# Nanobody replacements against ribosomal silencing factor RsfS

The target is ribosomal silencing factor RsfS from Candidatus Midichloria mitochondrii.

Target sequence: MKDIEYIKDVILNSLDQDQAEDIKVCDLTNKMDFARYLVIASGRSNRHVASLIENLMERLKNINILSTASGLEEANWVLLDAGDIVVNAFIPEYRALYKLEELWG

Starting nanobody, numbered sequentially along the chain: QVQLVESGGGLVQAGDSLRLSCAASGRLFAFQDMAWFRQAPGKEREFVAAIKPFGGPTYYADSVRGRFTISKDNAKNTVNLRMNSLKSEDTAIYYCAAILAPQGPDIYSASDYEYWGQGTQVTVSS

Co-folded model of the target and the binder:
């Protein structure tokens, strides 16, 4: 069994290794109950955003963490549900549009 | 997966008000773009209203603007459509629709939505 801080580190290392930009982590403790952490990152292009999440899904699978992605086809915004951690990757203009970190910052 | 169940339809008279609800399953309700569409007999399904994730902006078809209000209730995981000043042309099956991680603010075509309810009938008699 993996603890949540280890899973968070795997996620952050995956995003960093694949050169995601402006990685932010929001701790949702005592704010929301859908997840413990919200992770937000930018990719340089739609293809980069898709590959960030696809590679992350594979790395999570290697440590027995199942995840489900939404938005991979167009990849202006891809949401990855990893259970206790929800990851959002955006091209920068869509990140500015939705401003997720301002909601739970 | 997201499951959507509409309720609140019925038979009313022109000028009346009616409130539709759509119960959405799923832990990530806050991330859903939610919309109402409607389909009259013999016509194509048409956009009615949408509300963007996180209680964001609302959008309306011109035919309902000023009369209909879409809202989200995060405590109950529902999206509501309050319909005022109903007209006979509002008669249709009303469908709730959703998508996670919408790919832009300009999604208002039925093909942009992934999850659909079975619909609730609204009939407005004159």
């Amino acid at each position: 069994m993996k603890d949540i801080e280890y899973i968070k580190d795997v996620i952050l290392n995956s995003l960093d290794q694949d050169q995601a930009e402006d990685i932010k982590v929001c701790d949702l403790t005592n704010k929301m109950d859908f997840a413990r952490y919200l992770v937000i990152a930018s990719g340089r292009s739609n293809r980069h955003v898709a590959s960030l999440i696809e590679n992350l899904m594979e790395r999570l699978k290697n440590i027995n963490i199942l995840s489900t992605a939404s938005g991979l086809e167009e990849a202006n915004w891809v949401l990855l549900d990893a259970g206790d951690i929800v990851v959002n990757a955006f091209i920068p203009e869509y990140r500015a549009l939705y401003k997720l970190e301002e909601l739970w910052g | 997966q997201v499951q959507l169940v509409e309720s609140g339809g019925g038979l009313v008279q022109a000028g009346d008000s009616l409130r539709l609800s759509c119960a959405a399953s799923g832990r990530l309700f806050a991330f859903q773009d939610m919309a109402w569409f409607r389909q009259a007999p013999g016509k194509e399904r048409e956009f009615v209203a949408a509300i963007k994730p996180f209680g964001g902006p609302t959008y309306y078809a011109d035919s309902v603007r000023g009369r209909f209000t879409i809202s989200k209730d995060n405590a109950k995981n529902t999206v509501n459509l309050r319909m005022n000043s109903l007209k006979s042309e509002d008669t249709a099956i009303y469908y709730c629709a959703a998508i996670l991680a919408p790919q832009g603010p300009d999604i208002y075509s039925a093909s942009d939505y992934e999850y659909w309810g079975q619909g609730t009938q609204v009939t407005v008699s004159s």

All structures and binding changes here are computed predictions, not measurements.

## A30V and F54N

The binder's A30, in CDR1, has no lasting contact, while F54, in CDR2, lies against the target's helical L100, L103 and W104. What do A30V and F54N do to complex formation?

They are predicted to favour it, and this variant becomes the reference. V30 reaches the target's F34 and W104, while N54 keeps L103 and hydrogen-bonds to the Y98 backbone. The added nonpolar contact and hydrogen bond may outweigh the lost ring.

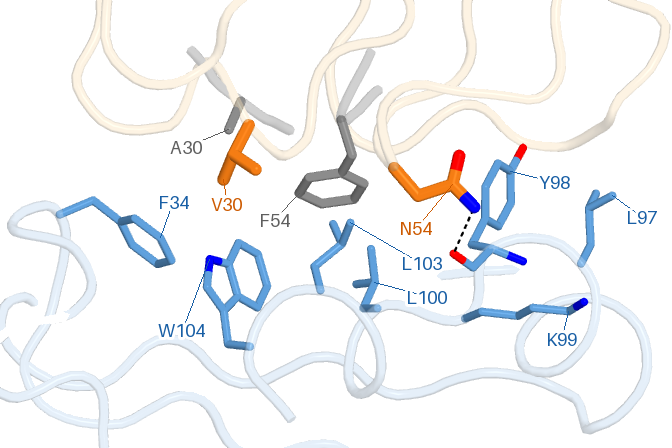
F54N and A30V, with old side chains gray, new ones orange and target residues, including F34, Y98, L103 and W104, blue. Only one of the repeated predictions is pictured each time, with dashes for its possible hydrogen bonds; some don't hold up in repeat predictions, and the text doesn't count them.

## R27N and A101R

In CDR1, R27 forms a salt bridge with the target's D81 and hydrogen-bonds to the backbone of F34 and G83. In CDR3, A101 rests on the target's W77. Is the R27N and A101R variant a tighter or a looser binder?

Much looser, by prediction. N27 only grazes F34. R101 pairs with the target's E74, but the binder's Q103 loses backbone hydrogen bonds. Asparagine seems too short to replace arginine, and bulk at 101 may displace CDR3.

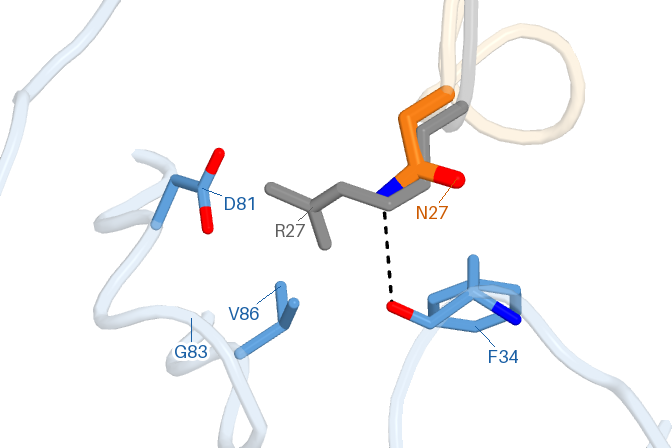
R27N beside the target's F34, D81 and G83.

## F31L and A101G

CDR1's F31 fills a hydrophobic patch including the target's F34, W77, L79 and V86, and A101 touches W77. Would F31L and A101G be worth keeping?

Not especially; predicted binding barely changes, and the reference stays. L31 holds only the target's L79 and L100, and G101 hardly reaches W77. New contacts from the binder's P102 and Q103 to the target's S70 may compensate.

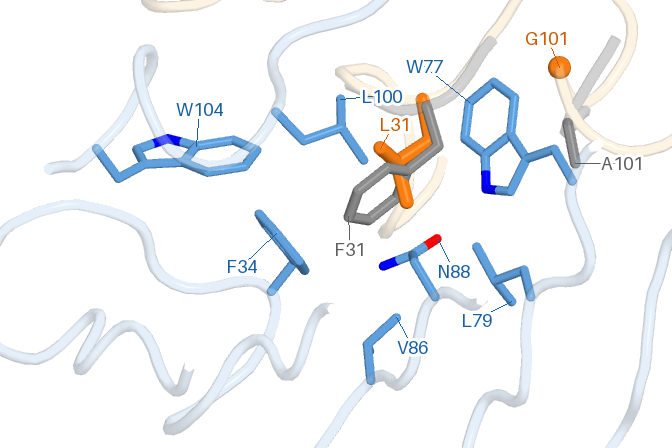
F31L and A101G near the target's F34, W77, L79 and L100.

## P53N and G104R

CDR2's P53 sits against the target's W77 and Y98, while CDR3's G104 skims Y94 and Y98. What do P53N and G104R do to binding?

They leave predicted binding about unchanged and are not kept. R104 gains a salt bridge to the target's E74 and a hydrogen bond to Y94, but N53 makes only faint contact. Gain and loss may cancel.

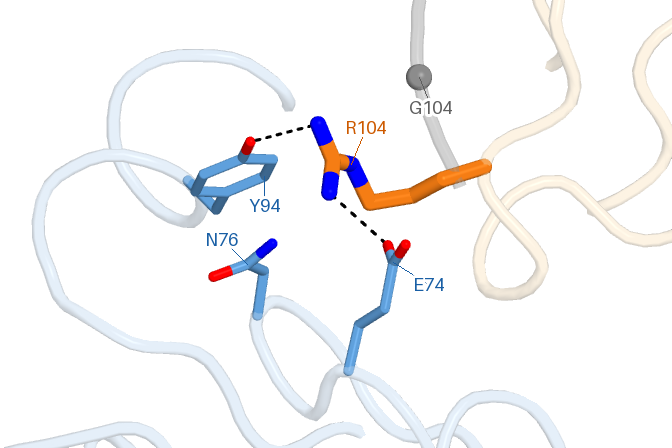
G104R by the target's E74 and Y94, with the old binder laid onto the new pose.

## L28I and F31D

CDR1's L28 touches the target's F34 and D81, and F31 occupies the hydrophobic patch. With L28I and F31D, would binding get stronger?

No, it is predicted to weaken greatly. The variant cannot be placed reliably on the target, so its contacts are unknown. A likely cause is the cost of burying aspartate among nonpolar side chains, though I28 may contribute.

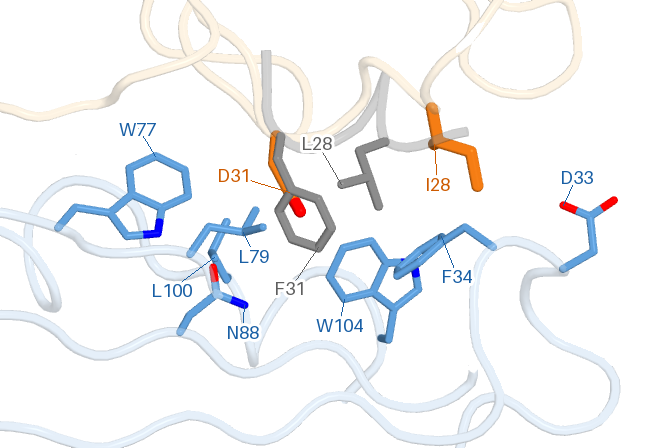
F31D and L28I near the target's F34, W77 and L79, with the variant laid onto the earlier pose.

## L100F and P105I

In CDR3, the binder's L100 meets the target's S70 and L79, and P105 meets L97. How would binding shift with L100F and P105I?

It is predicted to weaken. I105 still reaches L97, but F100 scarcely touches S70 and L79, and the binder's F31 leaves W77. The ring may fit poorly, or the loop may miss proline's rigidity.

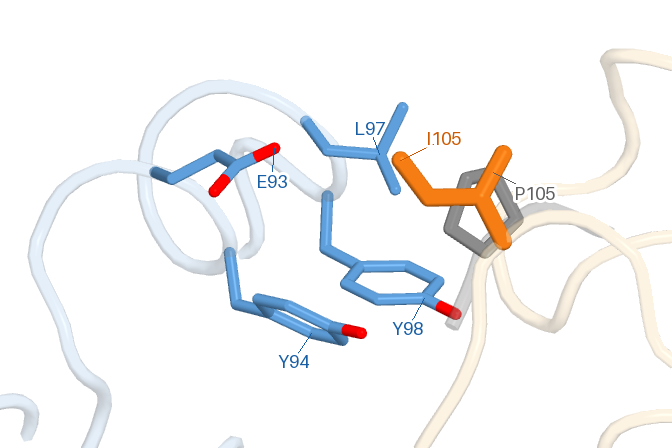
P105I near the target's Y94, L97 and Y98.

## L28I and A101N

The binder's L28 lies against the target's F34 and D81, and A101 against W77. What do L28I and A101N do to complex formation?

They are predicted to disfavour it strongly. I28 shifts to the target's L79, and N101 hydrogen-bonds to S70 and the W77 backbone, while the binder's L100 leaves S70. These richer contacts do not explain the decline; burying a polar amide may cost more than its bonds return.

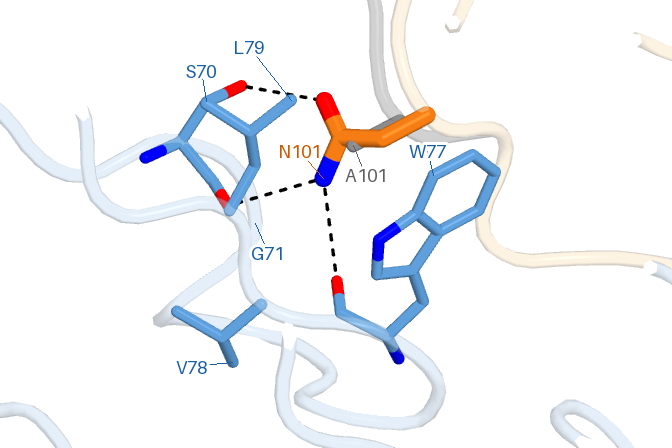
A101N beside the target's S70, W77 and L79.

## P102L and G104R

CDR3's P102 rests on the target's W77 and Y98, and G104 only brushes Y94 and Y98. Is the P102L and G104R variant tighter or looser?

Neither; predicted affinity roughly matches the reference, which stays. L102 covers the target's S70, W77 and L79, and R104 again bonds to E74 and Y94. Contacts lost by the binder's R27, L28 and P53 may offset these gains.

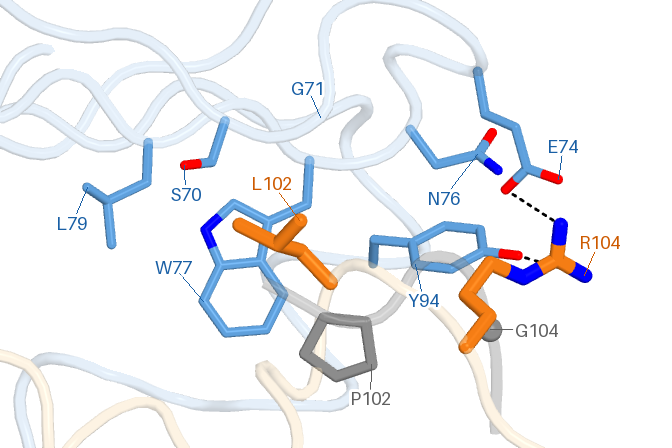
P102L and G104R with the target's S70, E74, W77, L79 and Y94.

## L100A and P105G

The binder's L100 contacts the target's S70 and L79, and P105 contacts L97. Would L100A and P105G be worth keeping?

No, predicted binding declines. A100 has no stable contact, and G105 just grazes the target's Y98. Trimming both side chains removes nonpolar surface and probably loosens CDR3.

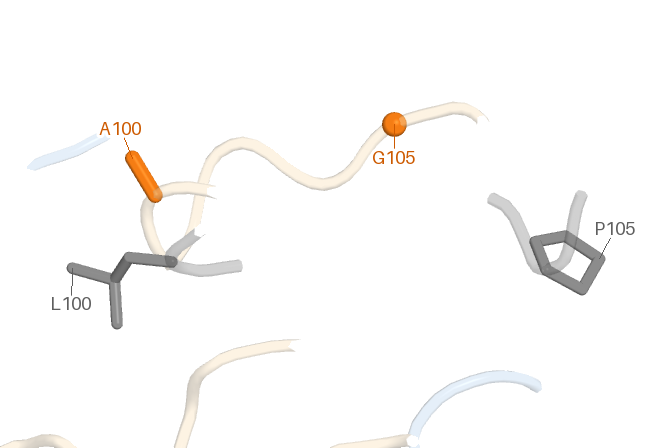
P105G and L100A, with the old binder laid onto the new pose and no target residue near enough to draw.

## N54F and P102V

The binder's N54 hydrogen-bonds to the target's Y98 backbone and touches L103, while P102 lies on W77 and Y98. What do N54F and P102V do to binding?

They are predicted to enhance it, and both join V30 in the new reference. The restored F54 spans the target's W77, Y98, L100, L103 and W104, and V102 lies along S70, W77, V78 and L79. Broader hydrophobic coverage probably helps, although F31 loses some contacts. This also suggests that the first step's gain owed more to V30 than to N54.

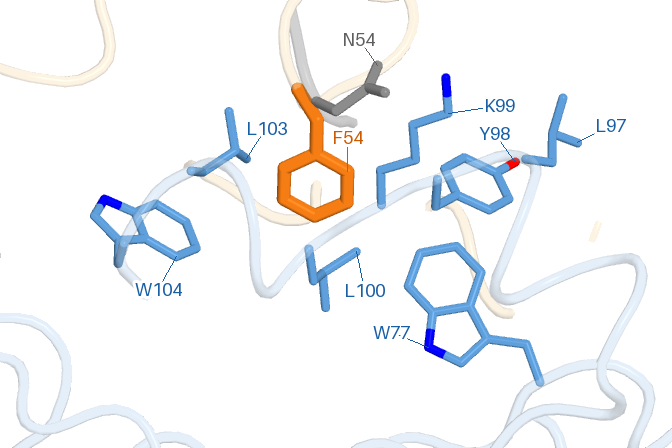
N54F among the target's W77, Y98, L100, L103 and W104.

## L28Y and F54Y

The binder's L28 now touches only the target's D81, and F54 stretches from W77 to the helical patch. With L28Y and F54Y, would binding get stronger?

No, it is predicted to become far weaker. Y28 hydrogen-bonds to D81 and reaches V86, but Y54 loses W77 and Y98. Its hydroxyl may sit badly in this nonpolar site, or the larger residue at 28 may disturb CDR1.

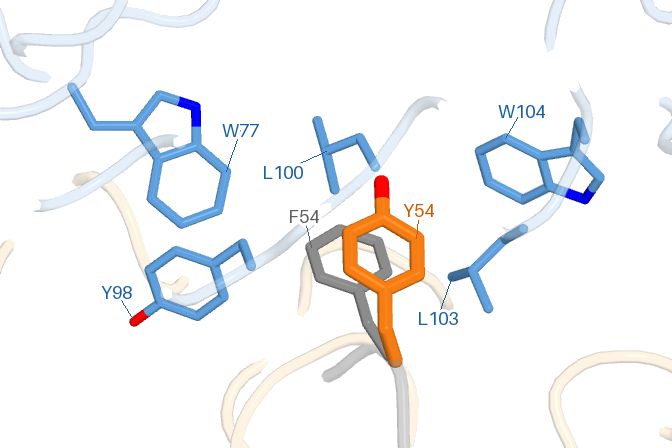
F54Y near the target's W77, Y98, L100, L103 and W104.

## Q103Y and G104D

In CDR3, Q103 now only skims the target's S70 and G71, and G104 has no consistent contact. How would binding shift with Q103Y and G104D?

It is predicted to strengthen, making this the reference. Y103 settles against S70 and G71, and D104 hydrogen-bonds to the target's Y94, though V102 gives up V78 and L79. Small target residues plausibly leave room for a flat ring, and a carboxylate suits tyrosine's hydroxyl. Either replacement could carry the gain.

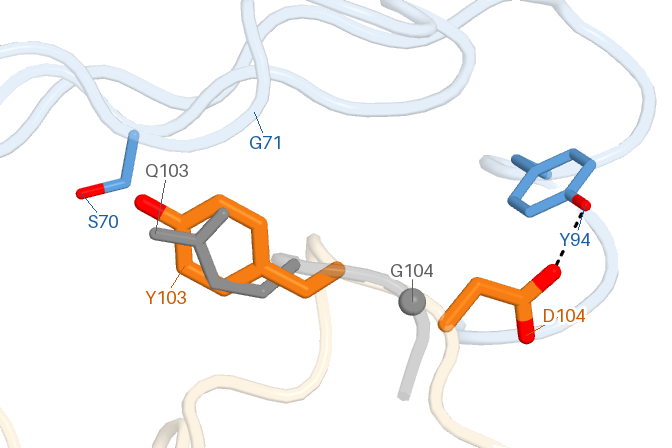
Q103Y and G104D with the target's S70, G71 and Y94.

## L28D and A101L

The binder's L28 lies against the target's D81, and A101 against W77. What do L28D and A101L do to complex formation?

They are predicted to disfavour it sharply, and no dependable bound arrangement emerges. Aspartate at 28 could be repelled by D81, while leucine may be too large for alanine's space.

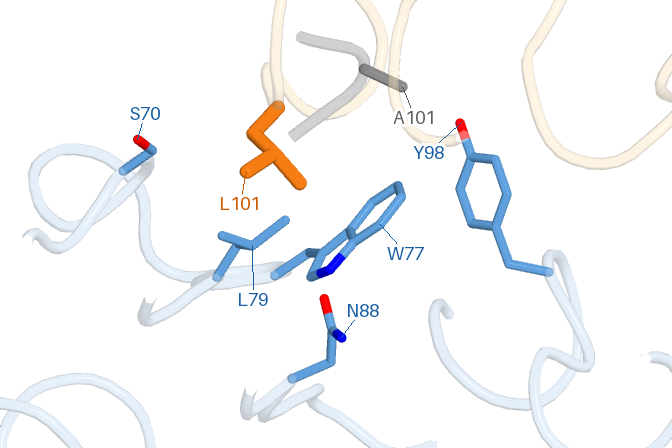
A101L near the target's S70, W77 and L79, with the variant laid onto the earlier pose.

## A101N and Y103W

The binder's A101 touches the target's W77, and Y103 covers S70 and G71. Is the A101N and Y103W variant tighter or looser?

Far looser, by prediction. N101 keeps W77, but W103 finds no lasting contact. Tryptophan may not fit where tyrosine did, and this second decline with N101 casts suspicion on asparagine too.

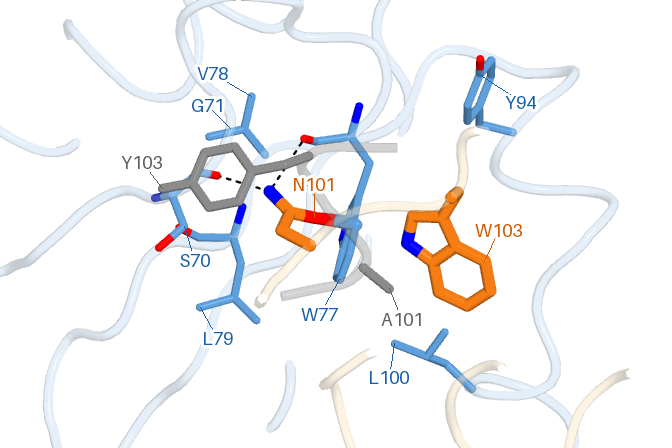
Y103W and A101N near the target's S70, G71 and W77, with the old binder laid onto the new pose.

## R27Q and L100Y

The binder's R27 bonds to the target's D81, F34 and G83, while its L100 now just brushes S70. Would R27Q and L100Y be worth keeping?

No, predicted binding declines. Y100 reaches the target's L79, but Q27 makes only marginal contact with D81. Neutral glutamine cannot form the salt bridge, which is probably the main cost.

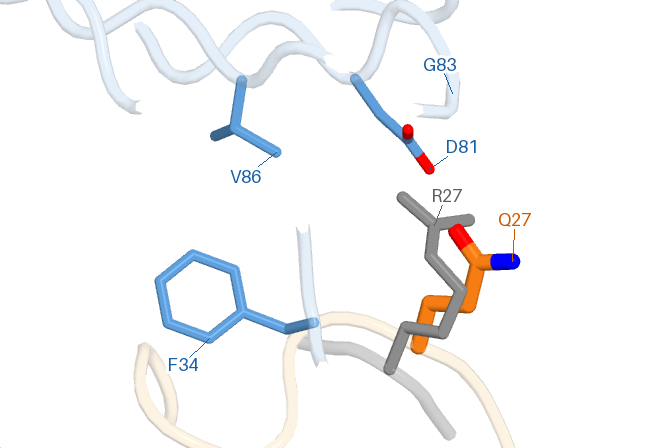
R27Q beside the target's F34, D81 and G83.

## F31M and D104R

The binder's F31 contacts the target's F34, W77, L79 and V86, and D104 hydrogen-bonds to Y94. What do F31M and D104R do to binding?

They are predicted to impair it greatly. M31 retains only F34 and L79, and the binder's F54 loses W77 and Y98, although R104 bonds to E74 and Y94. Thinner hydrophobic contact may be responsible, but L31 and R104 each appeared in tolerated variants, so the cause is uncertain.

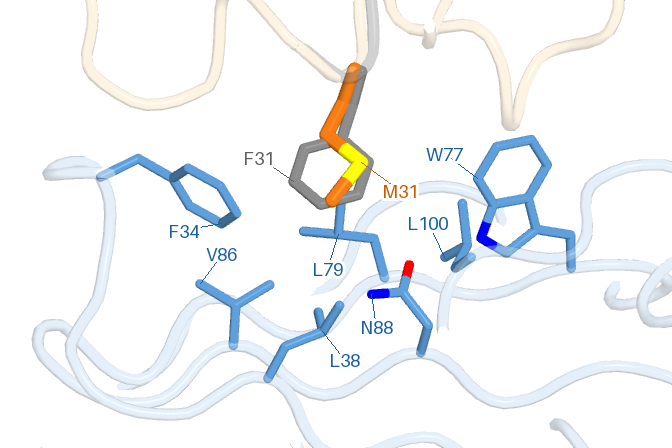
F31M among the target's F34, W77, L79 and V86.

## F54V and L100T

The binder's F54 spans the target's W77, Y98, L100, L103 and W104, while its own L100 lightly touches S70. With F54V and L100T, would binding get stronger?

No, it is predicted to weaken. V54 reaches only the target's L100 and L103, and T100 makes no stable contact. Valine seems too short to cover the patch and, unlike asparagine, has no side-chain hydrogen bond to offer.

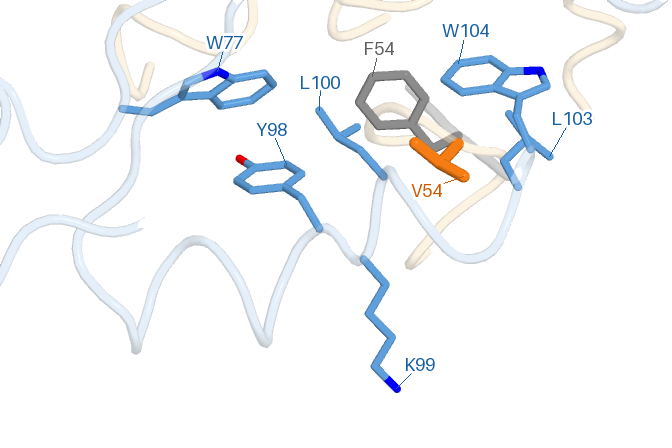
F54V near the target's W77, Y98, L100, L103 and W104.

## R27Y and F54H

The binder's R27 pairs with the target's D81 and the nearby loop backbone, and F54 covers the helical patch. How would binding shift with R27Y and F54H?

It is predicted to weaken greatly. Y27 hydrogen-bonds to D81 but loses the salt bridge and backbone bonds, and H54 keeps only the target's L103. Losses at both sites probably add up.

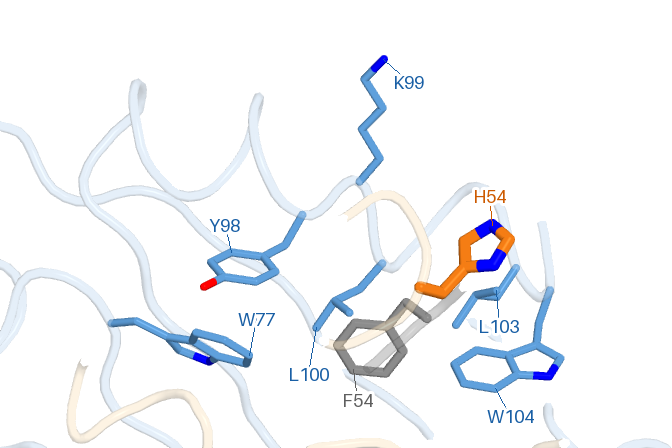
F54H near the target's Y98, L100, L103 and W104.

## The design with A30V, P102V, Q103Y and G104D

The best design comes from the Q103Y and G104D step, with position 54 back at its original phenylalanine. It is predicted to bind far better than the start, through a confidently modelled interface.

Final sequence: QVQLVESGGGLVQAGDSLRLSCAASGRLFVFQDMAWFRQAPGKEREFVAAIKPFGGPTYYADSVRGRFTISKDNAKNTVNLRMNSLKSEDTAIYYCAAILAVYDPDIYSASDYEYWGQGTQVTVSS

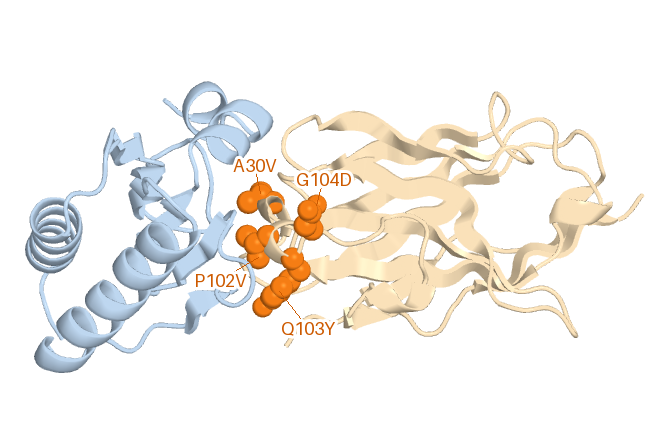
The final complex, with the target pale blue, the binder pale orange and side chains that differ from the start as orange spheres.

## What does this target want from a binder?

The predictions favour hydrophobic coverage flanked by polar anchors, though paired replacements leave individual contributions uncertain.

In CDR1, they favour arginine at 27 for the target's D81 and loop backbone, leucine at 28, and valine at 30 against F34 and W104. Phenylalanine at 31 covers the strand residues W77, L79 and V86, with leucine tolerated in one pairing. In CDR2, phenylalanine at 54 links the target's W77 to the helical patch. Asparagine is workable there, whereas variants with tyrosine, valine or histidine fare worse.

In CDR3, the predictions favour a small residue at 101 and valine at 102 against the target's W77, tyrosine at 103 over S70 and G71, and aspartate at 104 for Y94. The binder's L100 and P105 are best retained, since every variant changing them declines.

The predictions argue against removing the charge at 27, placing aspartate at 28 or 31, or growing 101 beyond alanine. Extra polar bonds alone are no guarantee: no variant forming a salt bridge to the target's E74 improves predicted binding.